Mutating a nanobody against a VRR-NUC domain

The surface that the nanobody covered on its target, a VRR-NUC domain-containing protein from Eubacteriales, combined a helix bearing aromatic and aliphatic side chains with a neighbouring strand and several acidic residues. All structures and binding effects described here were computed, and none is an experimental finding.

Target sequence: MRENVIERALRDAIKKQGGWCLKFVSPGTAGVPDRICLLPGGVIAFAELKAPGKHIKDGSLQEFWGKELDRMDFHWCEINTTEDAKALARYLGNLSRLRTGKEVSRRE

Starting nanobody sequence: EVQLQASGGGLVQAGGSLRLSCAASGRTFILKAMAWFRQAPGKEREFVTAIRLSDGSTSYTDSVKGRFTISRDNAKNTVYLEMNSLKPEDTAVYYCATSIVKVLPPEYYAVLFNYWGQGTQVTVSS

Predicted complex (target, then binder):
Amino acid sequence: MRENVIERALRDAIKKQGGWCLKFVSPGTAGVPDRICLLPGGVIAFAELKAPGKHIKDGSLQEFWGKELDRMDFHWCEINTTEDAKALARYLGNLSRLRTGKEVSRRE
Amino acid sequence: EVQLQASGGGLVQAGGSLRLSCAASGRTFILKAMAWFRQAPGKEREFVTAIRLSDGSTSYTDSVKGRFTISRDNAKNTVYLEMNSLKPEDTAVYYCATSIVKVLPPEYYAVLFNYWGQGTQVTVSS
Repeated sequence: MRENVIERALRDAIKKQGGWCLKFVSPGTAGVPDRICLLPGGVIAFAELKAPGKHIKDGSLQEFWGKELDRMDFHWCEINTTEDAKALARYLGNLSRLRTGKEVSRRE
Repeated sequence: EVQLQASGGGLVQAGGSLRLSCAASGRTFILKAMAWFRQAPGKEREFVTAIRLSDGSTSYTDSVKGRFTISRDNAKNTVYLEMNSLKPEDTAVYYCATSIVKVLPPEYYAVLFNYWGQGTQVTVSS
């Protein structure tokens, strides 16, 4: 499975939840996560996409930014599979619905 | 991708103690939080406690504060629930659950957890 298949799965799944999954770029700052997901209710999450069998490398800038986002209580995930992408989207969609007073999906 | 195994349940007298454990296997590097939920007959599954895997910070529902302690062993990908001063009201099936996203207090809703173990029965007799 290639990284662009995972990216499309994440974008599509977030859109189905009423949100946007956008490319995240910070010129002059290396290693920021690949994607930012935005959903109603002030829901924000960052996602780093990796092909299956790949992982964020120890000591990398991606690892640094993941730890910083976690320390600051932002939602952040490494996404390696389409299952990960769907799990993240369901999480964010339910959080969005909880924060905006709507019904959650109880499947899982 | 991730499997959870909960154990340690049983029958105990009121005032007694039990220790539950939950071991994670598979792609455990993606996990951000581990939690215990419980479900009494005829009731919805409710949050009991959680631990953040990055720094070990913990959260507890009010009814168990001071009686229950969650802890972890990251080397074994295992969390524990020490349950002391047990009451008949603690009788339930206890489930461990994990999330690939950092769940923020007080938003410990079951629908926010990605993987679930089989439950372990805790019965507290009067």

Residues are numbered sequentially along each chain, without an antibody numbering scheme. The nanobody's CDR3 made most of the starting contacts, lying across target H75, C77 and the helix around Y91, while CDR1 and CDR2 reached the edges. Each mutant was built on and compared with the baseline, the best design up to that point. Mutations always refer to the nanobody.

A33I+V111A was predicted to bind better and became the baseline. In CDR3, V111 had rested against target N94, V104 and R106. Alanine kept the first two contacts and added a backbone hydrogen bond to N94, perhaps because a smaller side chain let the loop approach. Position 33 in CDR1 had no lasting target contact before or after, but its share in the gain could not be separated.

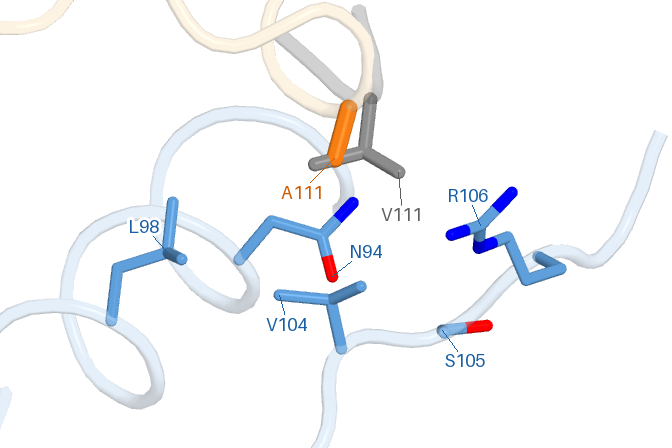
V111A is shown near target N94, V104 and R106, with the old side chain gray, the new one orange and target residues blue. The close-ups each come from a single predicted structure, whose polar contacts are dashed; the text counts only contacts that most of the models share.

F29Y left predicted binding about the same and was not kept. Either ring at this CDR1 position lay against target H55, and the added hydroxyl found no partner.

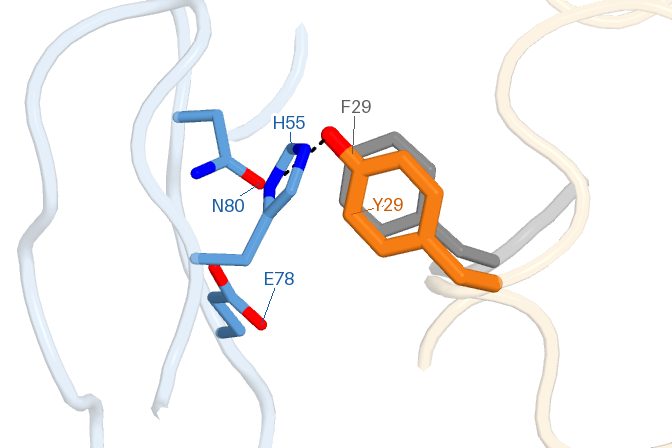
F29Y is shown with target H55, E78 and N80.

I30W+K32D gave a predicted loss. In CDR1, I30 had only grazed target N80 and D84, and tryptophan made no stable contact. K32 had formed a salt bridge with target D70 and leaned on W76, and aspartate did neither. Nanobody K102 also lost its bonds to target D70, D73 and H75. Placing a negative charge beside an acidic patch was a plausible cause, although the tryptophan may have contributed.

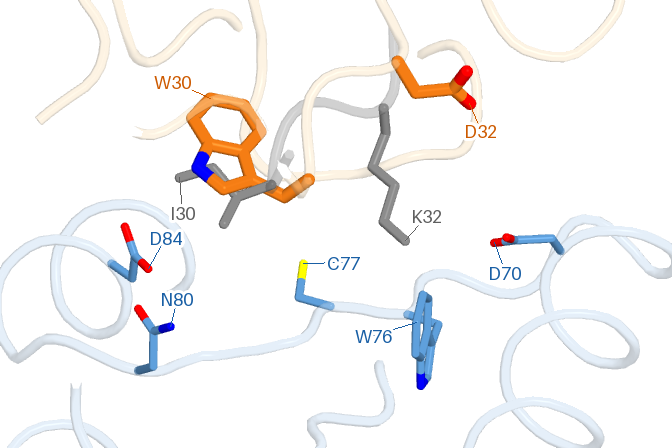
I30W and K32D are shown with target D70, W76, N80 and D84.

With Y109H+L112Y, predicted binding was essentially unchanged, and the baseline stayed. In CDR3, position 109 moved from target L98 to R106, while Y112 kept target Y91 and N94, hydrogen bonding to the latter, but gave up L95 and L98. The whole nanobody shifted, with its R27 trading target N80 and D84 for H55 and E78. The new contacts may have offset those lost.

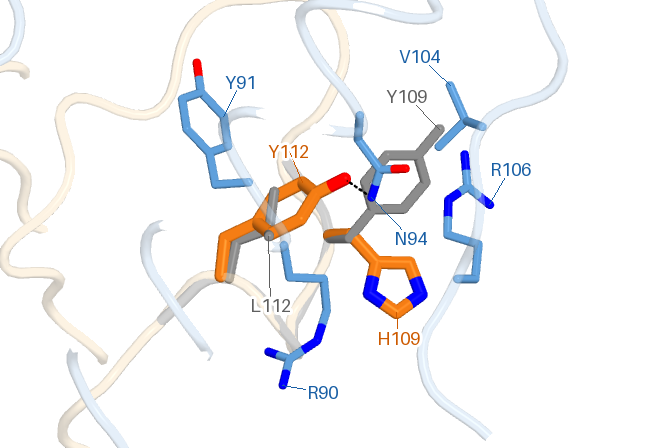
Y109H and L112Y are shown near target Y91, N94 and R106, with the old nanobody laid onto the new pose.

V103I was predicted to bind worse. Both valine and isoleucine at this CDR3 position touched target Y91, so the contacts did not explain the cost of the extra carbon.

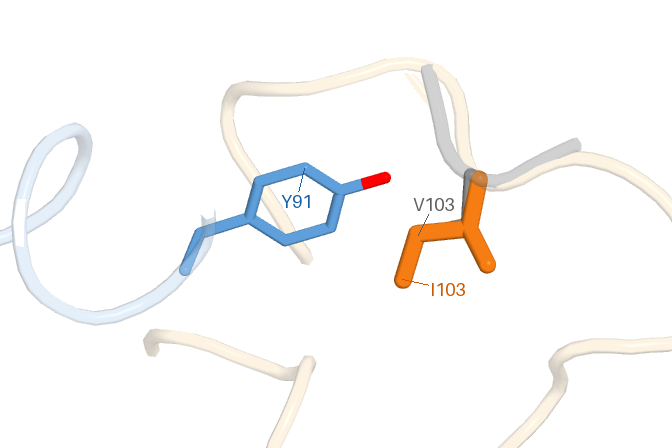
V103I is shown beside target Y91.

F29Y+L112I was predicted to destabilize the complex. Y29 still met target H55, but I112 retained only Y91 of the leucine's four helix partners, and other CDR3 contacts with target D70, D73 and H75 disappeared. Since F29Y alone had been neutral, L112I was the likelier cause. Isoleucine branches closer to the backbone than leucine and may have fitted the helix less well.

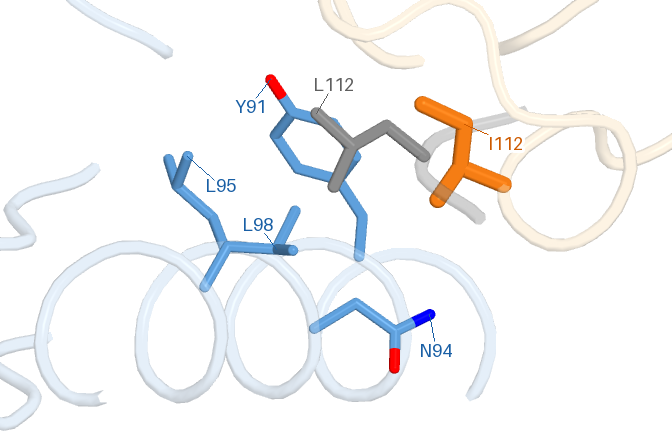
L112I is shown with target Y91, N94, L95 and L98.

V101I produced a large predicted loss. This CDR3 valine had sat among target H75, C77 and Y91, where strand and helix meet. Isoleucine reached L88 and kept Y91 but left H75 and C77, and nanobody V103 came away from Y91. The site appeared too tight for even one more carbon.

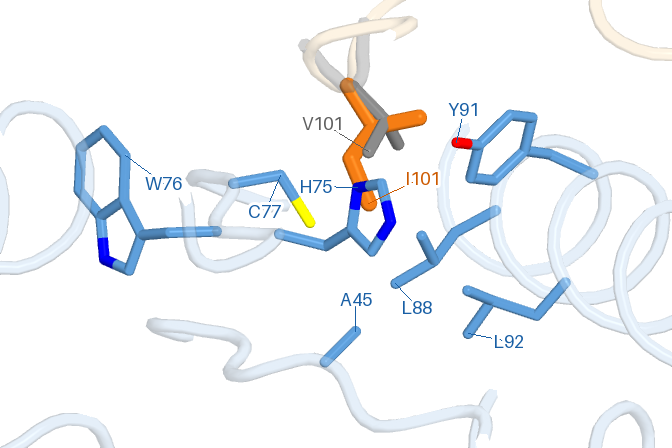
V101I is shown among target H75, C77, L88 and Y91.

R27S+L104F was predicted to bind far worse. Serine removed the CDR1 arginine's salt bridge to target D84 and its hydrogen bond to N80. In CDR3, phenylalanine touched target D73 and H75 just as leucine had. The missing arginine was the more visible change, but a poor fit of the ring could not be excluded.

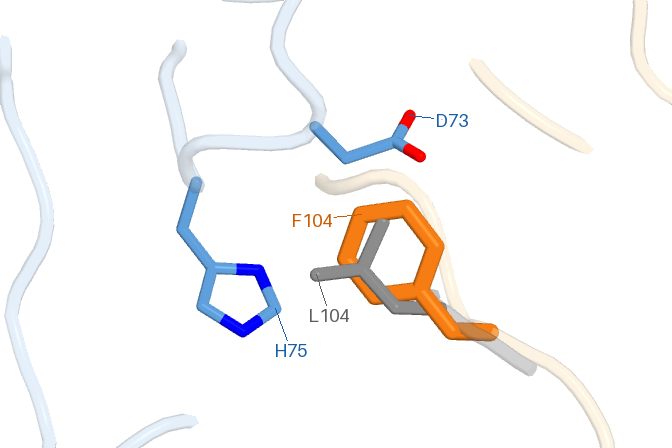
L104F is shown with target D73 and H75.

E107Y brought no clear predicted change and was set aside. The CDR3 glutamate's salt bridge with target R99 gave way to tyrosine packing against L95 and L98, while a few contacts elsewhere in the loop dropped out. Hydrophobic contact seemed able to stand in for the charge pair here.

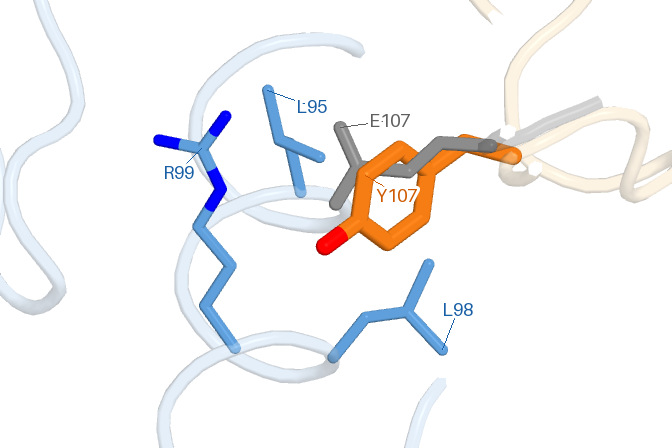
E107Y is shown with target L95, L98 and R99.

Y109G led to a predicted loss. Glycine gave up the contact with target L98, and other CDR3 residues lost contacts with target D73, H75 and R99. Histidine had also left L98 in a mutant with no net penalty, so glycine's flexibility may have mattered as well, by loosening the loop.

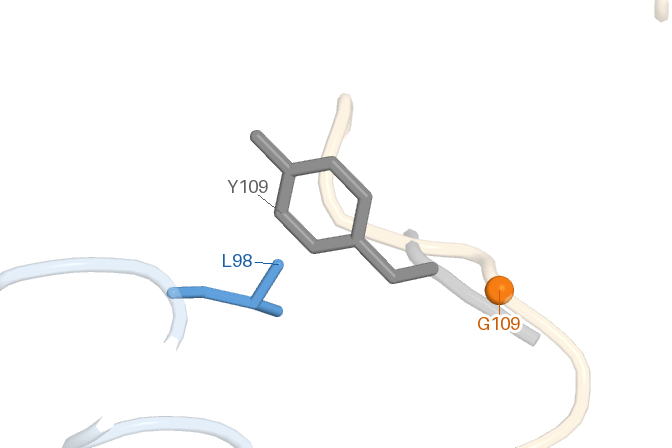
Y109G is shown beside target L98.

A111G+N114D was predicted to bind worse. Glycine preserved the backbone hydrogen bond to target N94 but no longer packed against N94 or V104. Further along CDR3, N114 had hydrogen bonded to the backbone of target A87. Aspartate, whose side chain cannot donate that bond, still touched A87 and gained a backbone hydrogen bond to target R107. Either mutation could have been responsible.

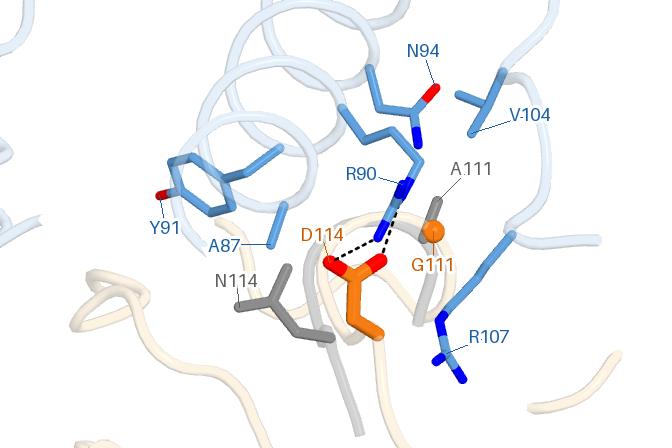
A111G and N114D are shown with target A87, N94, V104 and R107.

L112P was predicted to destabilize the complex. Proline touched target A87 and Y91 but abandoned N94, L95 and L98. The pose shifted, nanobody V101 and L104 left target H75, and R27 swapped its salt bridge from target D84 to E78. A short side chain that also constrains the backbone probably could not seat the loop as leucine had.

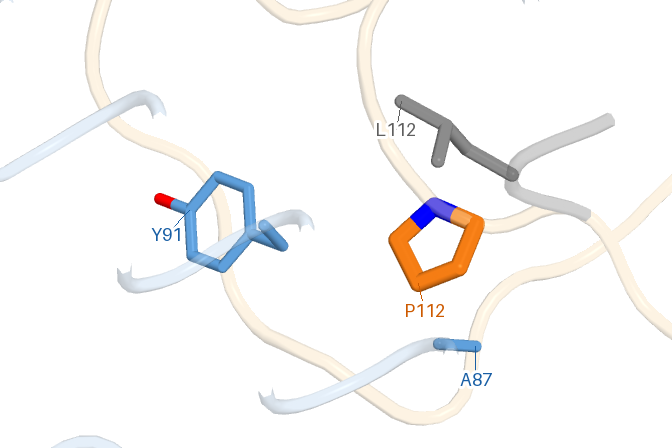
L112P is shown with target A87 and Y91, with the old nanobody laid onto the new pose.

F29A+S99N gave a predicted gain and became the new baseline. Alanine dropped the CDR1 contact with target H55, and asparagine in CDR3 only brushed target Y91, as serine had. Nanobody K102 and V103 also lost packing against target D70 and Y91, respectively. The contacts offered no reason for the gain, though the ring at position 29 was evidently dispensable.

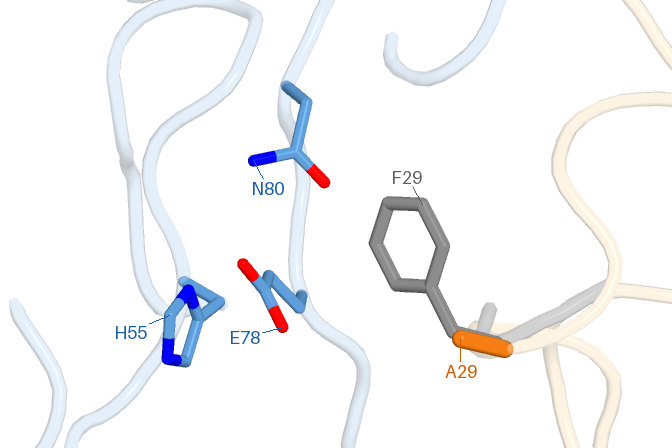
F29A is shown with target H55, E78 and N80.

R52Y was predicted to stabilize the complex and was carried into the baseline. The CDR2 arginine had formed a salt bridge with target D73, whereas tyrosine had no persistent target contact. Nanobody V103 regained target Y91, while V101 and K102 lost contacts with target H75. Nanobody K102 already paired with D73, so a second positive charge may have been redundant, but the source of the gain remained unclear.

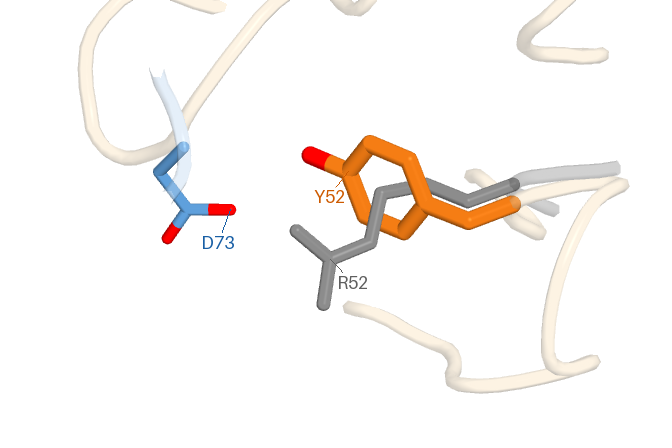
R52Y is shown near target D73.

For I100F+L112Y, the predicted loss was large. In CDR3, I100 had touched only target D84, and phenylalanine added C77, I79, A87 and L88. Y112 again missed target L95 and L98, and the hydrogen bonds from nanobody A111 and N114 to the helix vanished. L112Y had been tolerated in another combination, which cast suspicion on the ring at 100. It may have gained its contacts by displacing the rest of the loop.

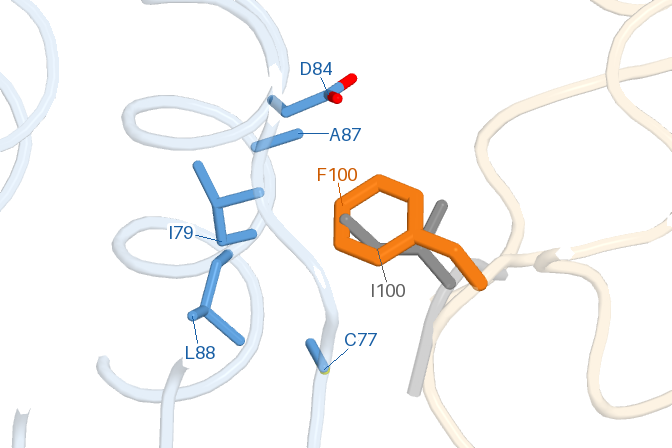
I100F is shown among target C77, I79, D84, A87 and L88.

V101F was predicted to bind much worse. The ring kept valine's contacts with target C77 and Y91 and added A87 and L88. As with isoleucine, the larger side chain reached L88 and fared badly, consistent with crowding.

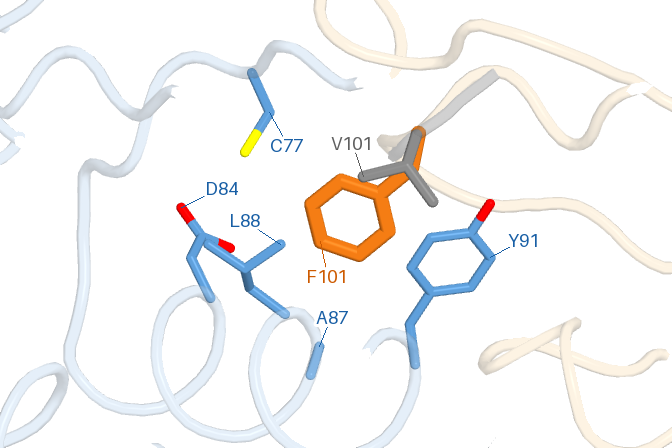
V101F is shown among target C77, A87, L88 and Y91.

K102Y+L104S caused a large predicted loss. The CDR3 lysine had formed a salt bridge with target D73 and a hydrogen bond to the backbone of D70, while tyrosine offered only a backbone hydrogen bond to target Y91. Serine hardly reached target H75 and lost leucine's contact with D73. Together they removed both the charge pairing and the packing at this patch, so neither could be blamed alone.

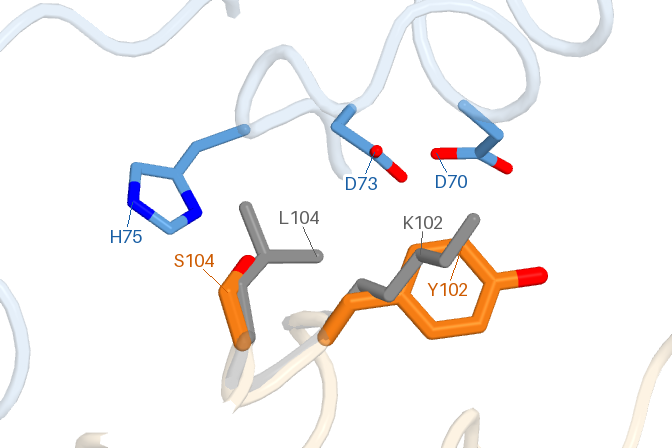
K102Y and L104S are shown with target D70, D73 and H75.

N99Y+Y109R was predicted to destabilize the complex severely. Tyrosine at 99 packed against target A87 and Y91 and hydrogen bonded to the backbones of A87 and L88, while nanobody N114 lost its own bond to A87. R109 still touched target L98 but brought a positive charge to a helix that carries R99. Crowding or repulsion could have accounted for the result.

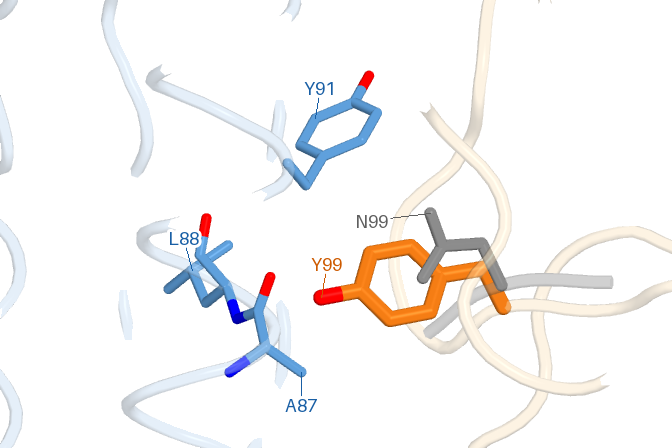
N99Y is shown with target A87, L88 and Y91.

The best design overall was therefore the baseline carrying F29A+A33I+R52Y+S99N+V111A. It was predicted to bind far better than the starting nanobody, and its interface was modelled with confidence.

Final nanobody sequence: EVQLQASGGGLVQAGGSLRLSCAASGRTAILKIMAWFRQAPGKEREFVTAIYLSDGSTSYTDSVKGRFTISRDNAKNTVYLEMNSLKPEDTAVYYCATNIVKVLPPEYYAALFNYWGQGTQVTVSS

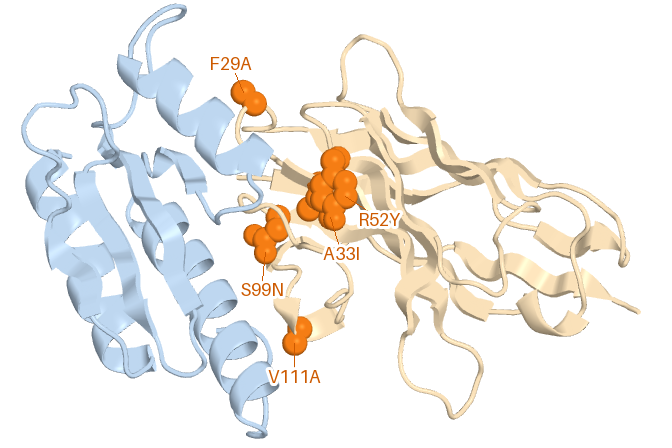
The final complex is shown with the target pale blue, the nanobody pale orange and the side chains that differ from the start as orange spheres.

Against this target, the predictions favored a closely fitting CDR3 with modestly sized hydrophobic side chains: valine at 101 against target C77 and Y91, valine at 103 on Y91, and leucine at 112 across Y91, N94, L95 and L98. The best design also held I100 on target D84, L104 on D73 and H75, Y109 on L98, and A111 and N114 hydrogen bonded to the helix. For the acidic edges, the predictions favored keeping positive side chains, with nanobody R27 facing target D84, K32 facing D70 and K102 facing D73, although these were only changed in paired mutations. The salt bridges from nanobody positions 52 and 107 and the ring at 29 were dispensable. The changes to avoid were enlarging 101 or 103, glycine at 109, proline or probably isoleucine at 112 and, on the evidence of paired mutations, rings at 99 or 100 and an acid at 32. Near the centre of this interface, extra contacts from a bulkier side chain repeatedly came with worse predicted binding.